# Notebook: a two-helix minibinder against a response regulator domain

One arginine stands out at this site: a long, positively charged side chain beside a helix surface made mostly of small alanines. A binder here has to fit closely against the alanines and also deal with that charge.

The target is a response regulatory domain-containing protein from a candidate-phyla bacterium. Domains of this family typically relay signals through phosphorylation of an aspartate.

Target sequence: MKHILLVDDEPELLQMLSSHFADRYTIDTATSSAAAVARFIQRRPDVVFLDVNMPGTSGVHVLKLFQEADPRVPVIMVTANSEIRIADECLKSGAFGWVPKPPRLVYMDHMAAMAMDQRRK

Starting binder, a 76-residue minibinder: MSKQPIPYDGGTVTVNLSEFTDEQKKEDVREIVEAAEQLRRNGLRRLLRILVRFFLEWLAEIGDPNVTVEITEDEQ

Predicted complex (target, then binder):
């Protein structure tokens, strides 16, 4: 099964997203940037959903680190509407795309599928 | 003292966990240490260097004044 890493500081959101994806994907979750980096490096996911705005270290910094570690892994940023300027910076830094908060599950399904199709090419 | 050495390509970074005031941050450090040791055992030096750099930047960002970080360089 393909592997998704979900990164967000809201545990309830991660639980809901994990439940949504679990029948189709292997899911890892992280509630902090440190946990996200550790897990990404130990076991490369096929797709990352990465919250832009986490306590401590910004999602943009984490995106750049993931791209340095393995640029083949598509990273989809999860952003609040008030962070559209940051989302543009993320795309310029190599993000595959972005999803606004609150995330719609159908849209997340489409983004994951598109990102995984890009990897095969 | 609860010292946690993190190997990297140029040596070892040691963090004193007993001085953290936040239990979640202690757990994050433990997870980074485990990842670093796995990378070192598998000879994944580039990834280890990236992880250590992130970790040092992350430690500076959380800014706990009681945290002691020691860097011990391997012989070149």
């Amino acid at each position: 099964m393909k592997h998704i890493l979900l990164v967000d500081d809201e545990p309830e959101l991660l639980q809901m997203l994990s439940s949504h994806f679990a029948d189709r994907y292997t899911i890892d979750t992280a509630t902090s940037s440190a946990a996200a980096v550790a897990r990404f490096i130990q076991r490369r996911p096929d797709v990352v959903f990465l919250d832009v705005n986490m306590p401590g270290t910004s999602g943009v910094h984490v995106l750049k680190l993931f791209q340095e570690a393995d640029p083949r892994v598509p990273v989809i940023m999860v952003t609040a509407n008030s962070e559209i300027r940051i989302a543009d910076e993320c795309l310029k830094s190599g993000a595959f795309g972005w999803v606004p908060k609150p995330p719609r599950l159908v849209y997340m399904d489409h983004m994951a599928a598109m990102a995984m199709d890009q990897r095969r090419k | 003292m609860s010292k946690q050495p993190i190997p990297y390509d140029g040596g070892t970074v040691t963090v004193n966990l007993s001085e953290f005031t936040d239990e979640q941050k202690k757990e994050d450090v433990r997870e980074i240490v485990e990842a670093a040791e796995q990378l070192r055992r598998n000879g994944l030096r580039r990834l280890l260097r990236i992880l250590v750099r992130f970790f040092l930047e992350w430690l500076a960002e959380i800014g706990d004044p009681n945290v002691t970080v020691e860097i011990t360089e391997d012989e070149q």

The arginine is the target's R39. Around it lie target residues A34, A35, A38, I41 and Q42, with H61, L65, E68 and A69 further along the site. Binder helix 1 supplied D28, E31, A35, Q38 and L39; helix 2 supplied L47, I50, L51, F54 and E61, among others.

Structures and outcomes alike were computed, not measured; the binding effects are plausible, but they remain predictions. Each trial was made from the best design so far, and its swaps were carried forward only if the prediction improved.

## Trial 1: E31D, Q38A, R45K

On helix 1, E31 lay against target A35 and formed a salt bridge with target R39, while Q38 hydrogen-bonded to target Q42. R45, on helix 2, had no steady contact. Predicted affinity was essentially unchanged from the best design so far, which stayed as it was. D31 kept the salt bridge but lost A35, and A38 touched nothing steadily. The retained negative charge probably offset some of the loss.

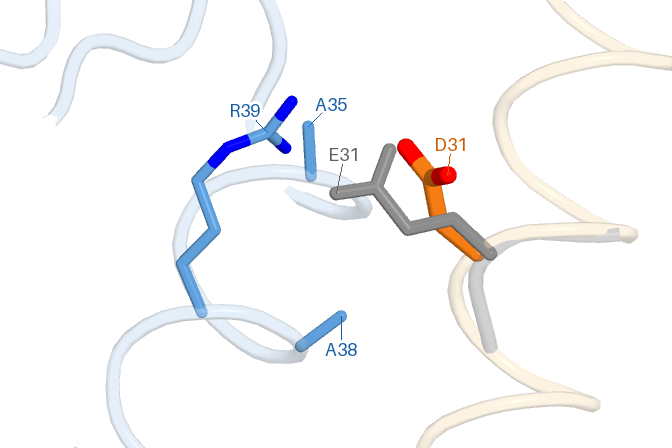
Close-up of E31D with target residues A35, A38 and R39; the old side chain is gray, the new one orange and the target blue. In every panel, a dashed line is a polar contact in that particular model; the text follows the consensus of the predictions, so the two can differ.

## Trial 2: A35M, F54Y

The binder's A35 sat against target A38 and Q42. F54, on helix 2, filled a patch formed by target S33, A34, V37 and L65. Together the swaps were expected to hurt binding badly relative to the best design so far. The model no longer placed the binder reliably, so there were no new contacts to read. Methionine's bulk and tyrosine's added polar hydroxyl are both plausible causes.

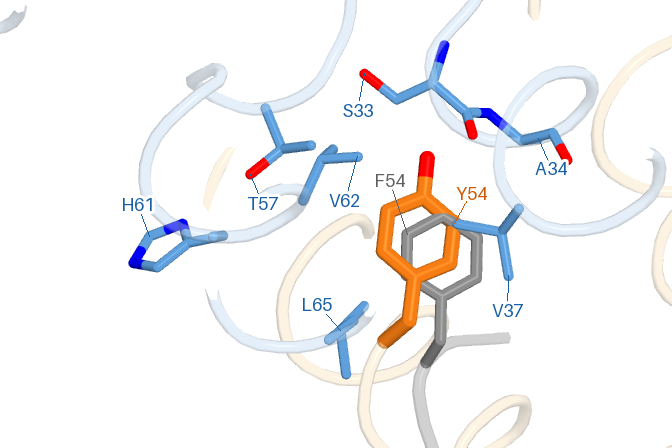
Close-up of F54Y with target residues including S33, A34, V37, H61 and L65.

## Trial 3: I50M, E61M

On helix 2, I50 nestled against target L65, E68 and A69, and E61 rested on target G56. Against the best design so far, the pair was predicted to weaken binding. M50 kept only E68, M61 stayed on G56, and Q38 lost its hydrogen bond to target Q42. The lost nonpolar contacts with L65 and A69 likely mattered, though E61M was not tested separately.

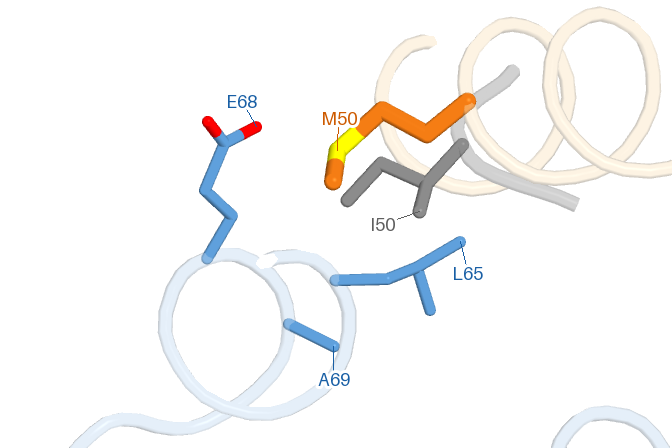
Close-up of I50M with target residues L65, E68 and A69.

## Trial 4: D28Q, Q38H, L51I

D28, on helix 1, hydrogen-bonded to target S32 and touched A34. Q38 bonded to target Q42, and L51, on helix 2, covered target I41. Predicted affinity fell steeply below that of the best design so far. Q28 still touched S32 and A34 but without the hydrogen bond, H38 had no steady partner, and I51 met V37 instead of I41. The loss of two hydrogen bonds may have contributed.

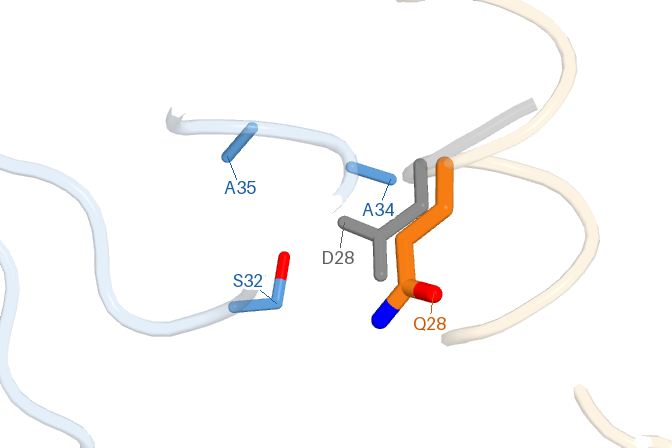
Close-up of D28Q with target residues S32, A34 and A35.

## Trial 5: E31R, L47I

E31 still paired with target R39 and touched A35; L47, on helix 2, leaned on target A69. This combination was expected to hurt binding compared with the best design so far. R31 kept A35 but brought a second positive charge close to R39, a likely repulsion. I47 moved to target I41, I50 lost A69, and Q38 lost its hydrogen bond, so the charge reversal may not be the whole story.

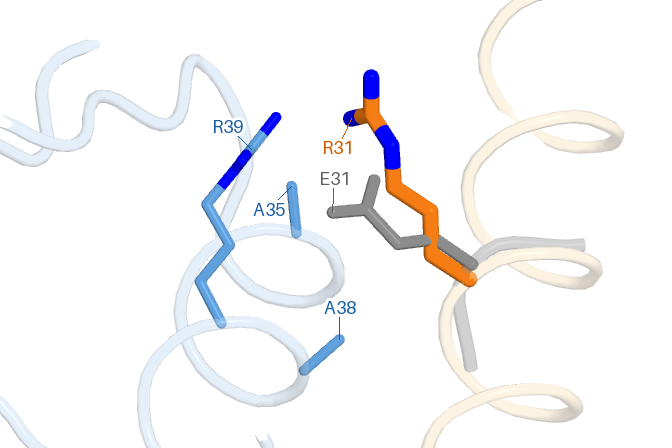
Close-up of E31R with target residues A35, A38 and R39.

## Trial 6: L47D, D74N

L47 again started out against target A69, while D74, in a loop, had no steady contact. The two swaps were predicted to strengthen binding over the best design so far, and both were carried forward. D47 formed a salt bridge with target R44 and touched I41, though the A69 contact and Q38's hydrogen bond to target Q42 were lost. Opposite charges meeting at R44 are the likely reason, but D74N was not tested apart.

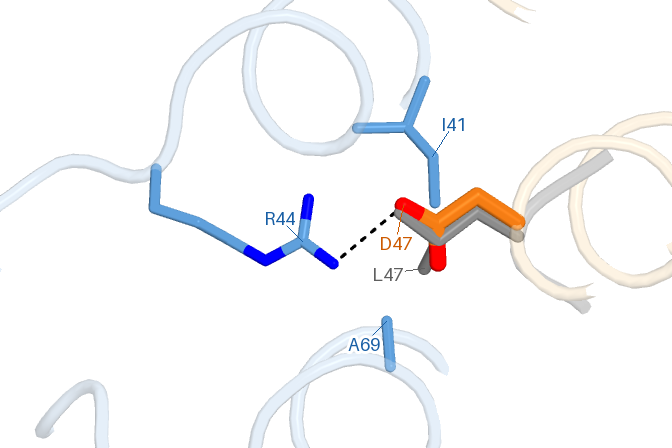
Close-up of L47D with target residues I41, R44 and A69.

## Trial 7: E31L, Q38L, F54Y

In the updated design, E31 held target R39 and A35, Q38 touched target Q42, and F54 reached H61 as well as S33, A34, V37 and L65. Predicted affinity dropped by a large margin against the best design so far, and the binder's placement became unreliable. Two polar side chains had become greasy and an aromatic one had gained a hydroxyl; the trial cannot say which mattered most.

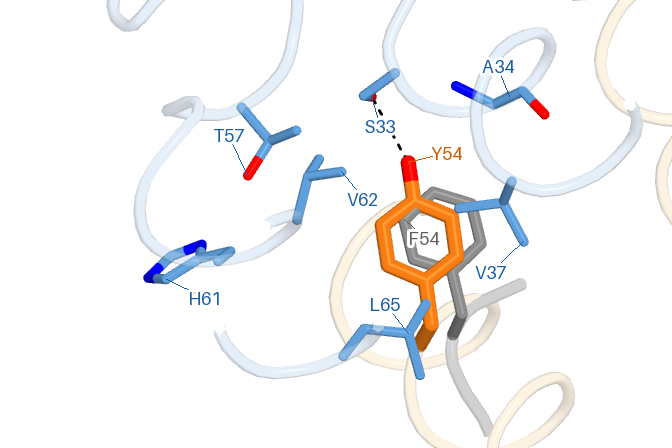
Close-up of F54Y with target residues including S33, A34, V37, H61 and L65.

## Trial 8: L39F, E61V

L39, on helix 1, covered target I41, and E61 rested on target G56. The pair was expected to hurt binding severely relative to the best design so far. No dependable pose emerged. Phenylalanine's larger ring may not have fitted beside I41, but E61V also removed a charge.

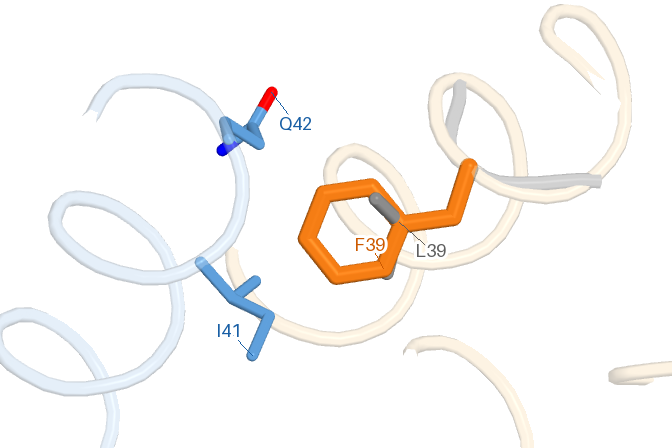
Close-up of L39F, laid onto the earlier design's pose, with target residues I41 and Q42.

## Trial 9: E31M, F54W

E31 had its salt bridge with target R39 and its contact with A35; F54 occupied the S33, A34, V37, H61 and L65 patch. Predicted affinity held about level with the best design so far, which was kept. M31 retained A35 without the salt bridge, and W54 retained the patch except H61. Elsewhere, Q38 regained its hydrogen bond to target Q42, E61 hydrogen-bonded to target T57, and I50 lost A69. Gains and losses seem to have roughly cancelled.

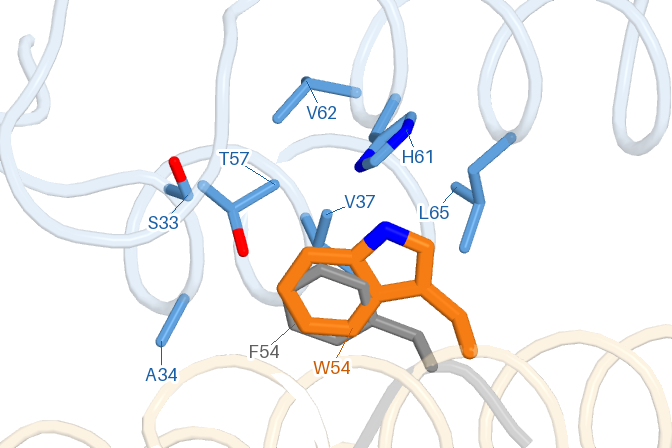
Close-up of F54W with target residues including S33, A34, V37, H61 and L65.

## Trial 10: D28F, E31L, A35S

All three positions lie on helix 1: D28 bonded to target S32, E31 paired with target R39, and the binder's A35 sat against target A38 and Q42. The trio was predicted to weaken binding greatly compared with the best design so far, with no reliable pose. Removing two negative charges at once is a plausible cause, but A35S cannot be excluded.

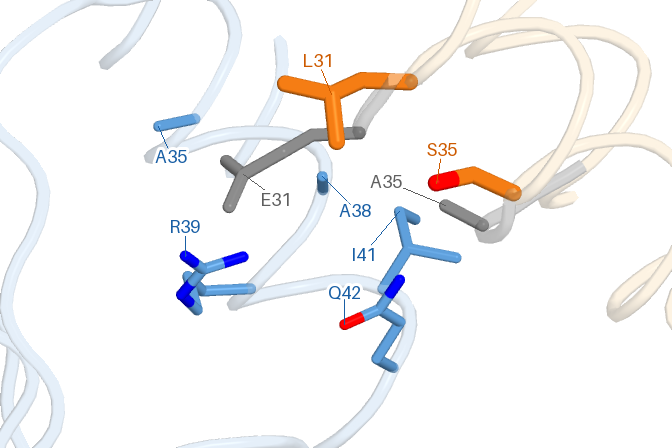
Close-up of E31L and A35S with target residues A35, A38, R39, I41 and Q42.

## Trial 11: E31H, L39W, D47L

E31 paired with target R39, L39 covered target I41, and D47 paired with target R44. Predicted affinity sank far below that of the best design so far, and the model could not settle the complex. Both acidic partners for the target's arginines were gone and a bulky ring had been added, so the causes remain tangled.

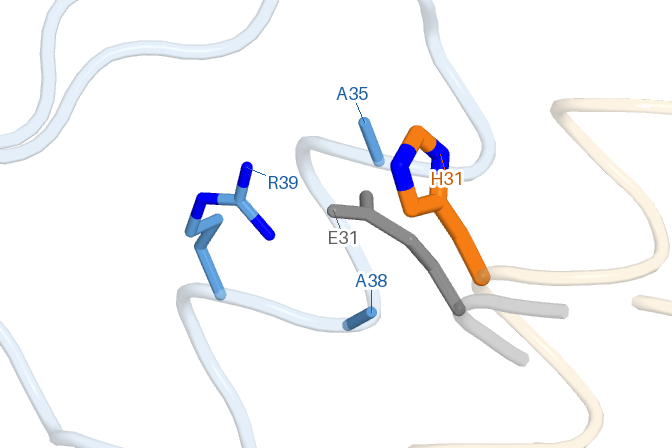
Close-up of E31H with target residues A35, A38 and R39.

## Trial 12: D28E, F54Y

D28 still bonded to target S32 and touched A34, with F54 in its patch. Against the best design so far, these swaps were expected to hurt binding badly, and the pose was again untrustworthy. E28 kept the charge on a longer side chain, so length there or the hydroxyl at position 54 could be to blame.

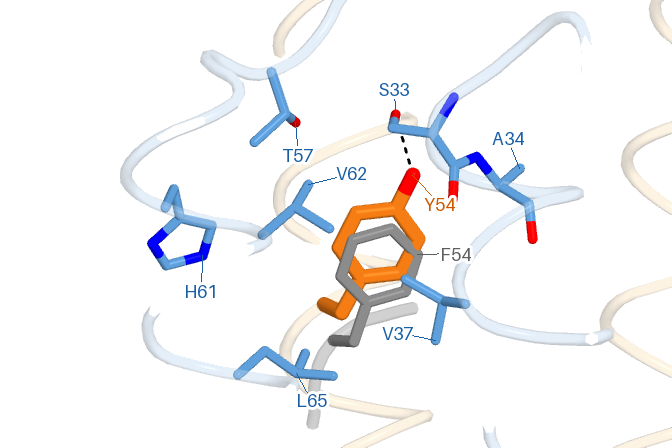
Close-up of F54Y with target residues including S33, A34, V37, H61 and L65.

## Trial 13: Q38N, N42R

Q38 touched target Q42, while the binder's N42, further along helix 1, had no steady contact. Together the swaps were predicted to strengthen binding relative to the best design so far, and both were carried forward. N38 kept its touch on target Q42, and R42 added a hydrogen bond to that residue's backbone. The new bond is a likely contributor, though the swaps were not separated.

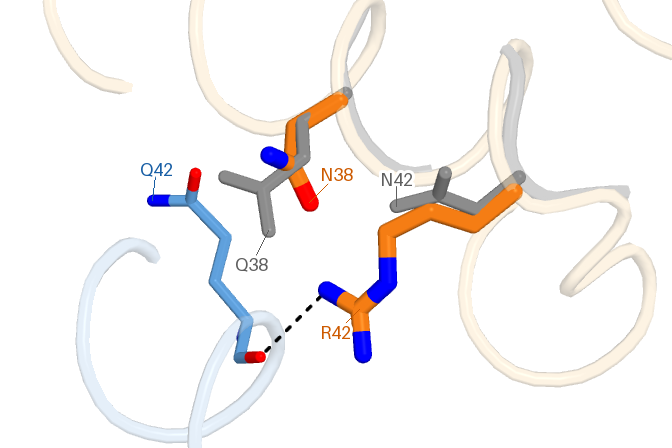
Close-up of Q38N and N42R with target residue Q42.

## Trial 14: K25L, I62N, G63A

None of these had a steady contact: K25 is on helix 1, I62 on helix 2 and G63 in a loop. Predicted affinity rose above that of the best design so far, and all three swaps were carried forward. N62 now touched target G56, while L25 and A63 still met nothing. One small contact explains little of the gain.

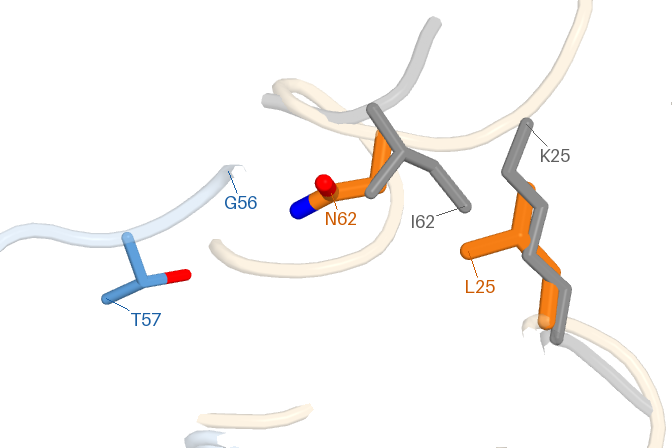
Close-up of I62N and K25L with target residues G56 and T57.

## Trial 15: L39N, F54Y, E61R

L39 covered target I41, F54 filled its patch, and E61 now only grazed target G56. Compared with the best design so far, the three were expected to hurt binding severely, and no firm pose resulted. A polar asparagine is a poor match for nonpolar I41, one plausible cause among three.

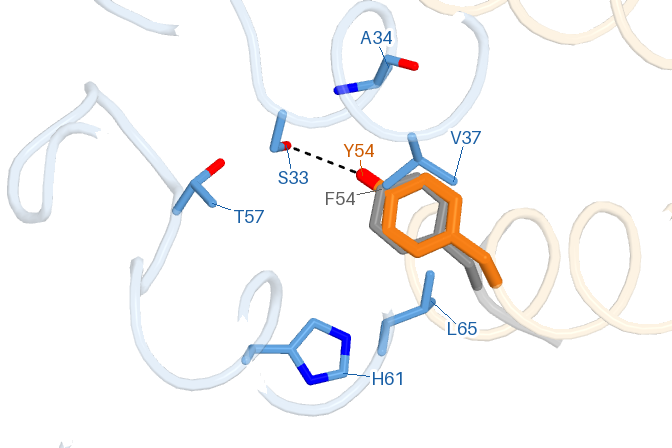
Close-up of F54Y with target residues including S33, A34, V37, H61 and L65.

## Trial 16: L39M, R42K, L51V

L39 and L51 both covered target I41, and R42 bonded to the backbone of target Q42. The set was predicted to weaken binding greatly against the best design so far. M39 and V51 still met I41, and N38 gained a hydrogen bond to target Q42, but K42 touched nothing steadily. Losing R42's bond may have hurt, yet the contacts do not explain so large a drop.

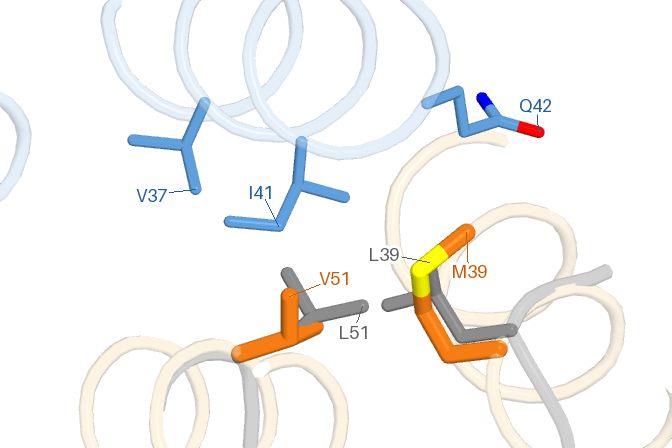
Close-up of L39M and L51V with target residues V37, I41 and Q42.

## Trial 17: N38Q, L51I, F54Y

N38 touched target Q42, L51 covered target I41, and F54 filled its patch. Predicted affinity fell heavily relative to the best design so far, this time with readable contacts. Q38 bonded to Q42, and Y54 bonded to S33 and the backbone of A34. However, I51 met V37 instead of I41, and W58 lost A34. The added hydrogen bonds evidently did not compensate in the model.

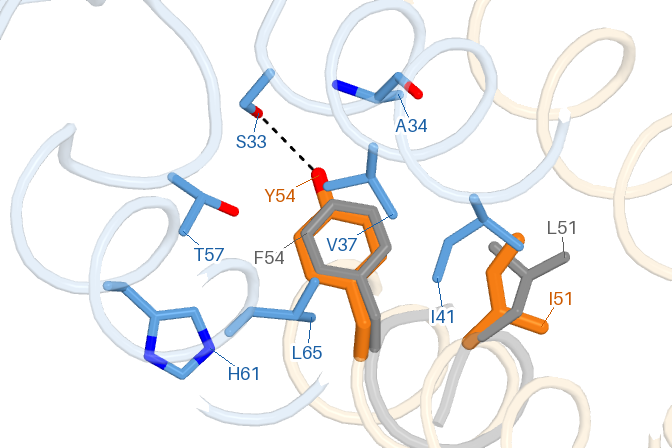
Close-up of F54Y and L51I with target residues S33, A34, V37, I41, T57, H61 and L65.

## Trial 18: D28T, E31A, F54A

D28 bonded to target S32, E31 paired with target R39 while touching A35 and A38, and F54 filled its patch. The trio was expected to hurt binding drastically compared with the best design so far, and the pose was lost. Two charges and a large aromatic ring had gone together, a plausible reason that leaves no single culprit.

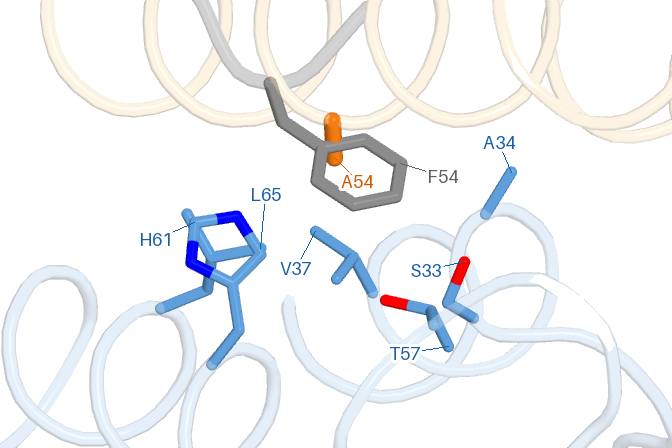
Close-up of F54A with target residues S33, A34, V37, T57, H61 and L65.

## Trial 19: A35M, F54W

The binder's A35 sat against target A38 and Q42, and F54 again filled its patch. This pair was predicted to weaken binding by a wide margin against the best design so far, without a reliable pose. Methionine's size beside A38 is a reasonable suspect, since F54W had held level in different company, but the two were not tested apart.

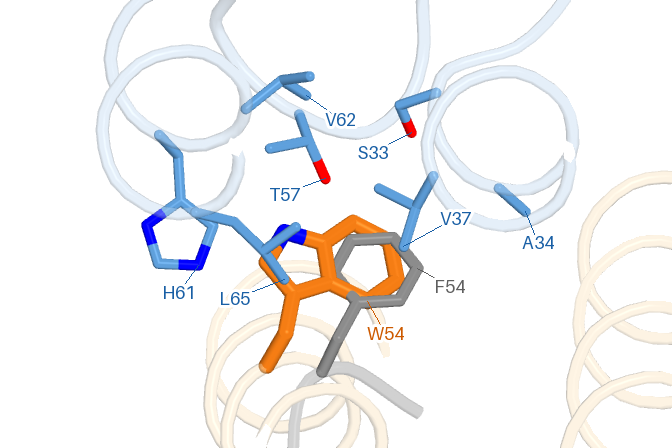
Close-up of F54W with target residues including S33, A34, V37, H61 and L65.

## The final design

The overall best was the design from trial 14, carrying K25L, Q38N, N42R, L47D, I62N, G63A and D74N. Its predicted affinity was far above the start's, with a confident modelled interface.

Final binder sequence: MSKQPIPYDGGTVTVNLSEFTDEQLKEDVREIVEAAENLRRRGLRRDLRILVRFFLEWLAENADPNVTVEITENEQ

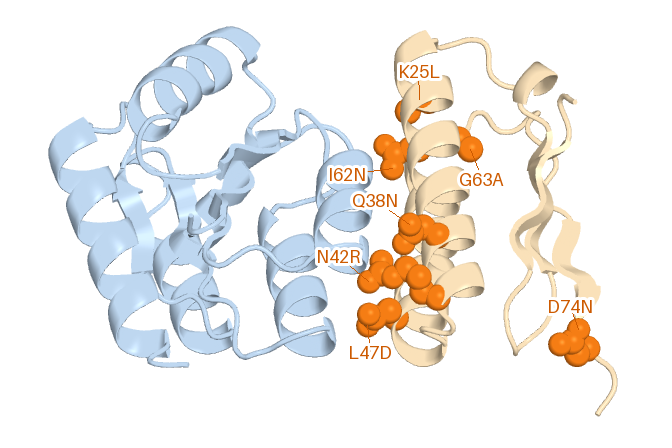
The whole final complex, with the target pale blue, the binder pale orange and the side chains that differ from the start as orange spheres.

## What this target wants from a binder

The predictions favor a snug nonpolar core edged with well-placed charge. At position 54, they favor phenylalanine in the patch around target A34, V37 and L65. Tryptophan held level once, while tyrosine did badly in every combination tried. At position 35, they favor small alanine; methionine and serine appeared only in combinations that fell sharply. Leucine looks safest at 39 and 51, facing target I41, and isoleucine at 50, though their replacements were never tested alone.

Acidic side chains suit the target's arginines: D47 beside R44, and E31 beside R39. The R39 salt bridge does not look indispensable, since E31M held level alongside F54W, but placing arginine there is best avoided. D28 is worth keeping near target S32, as all four replacements were in sharply weaker designs. Near target Q42, N38 with R42 is the favored pairing.

Contacts alone were an imperfect guide, and most swaps were tested in company. These preferences are therefore best used as starting points for single-swap tests.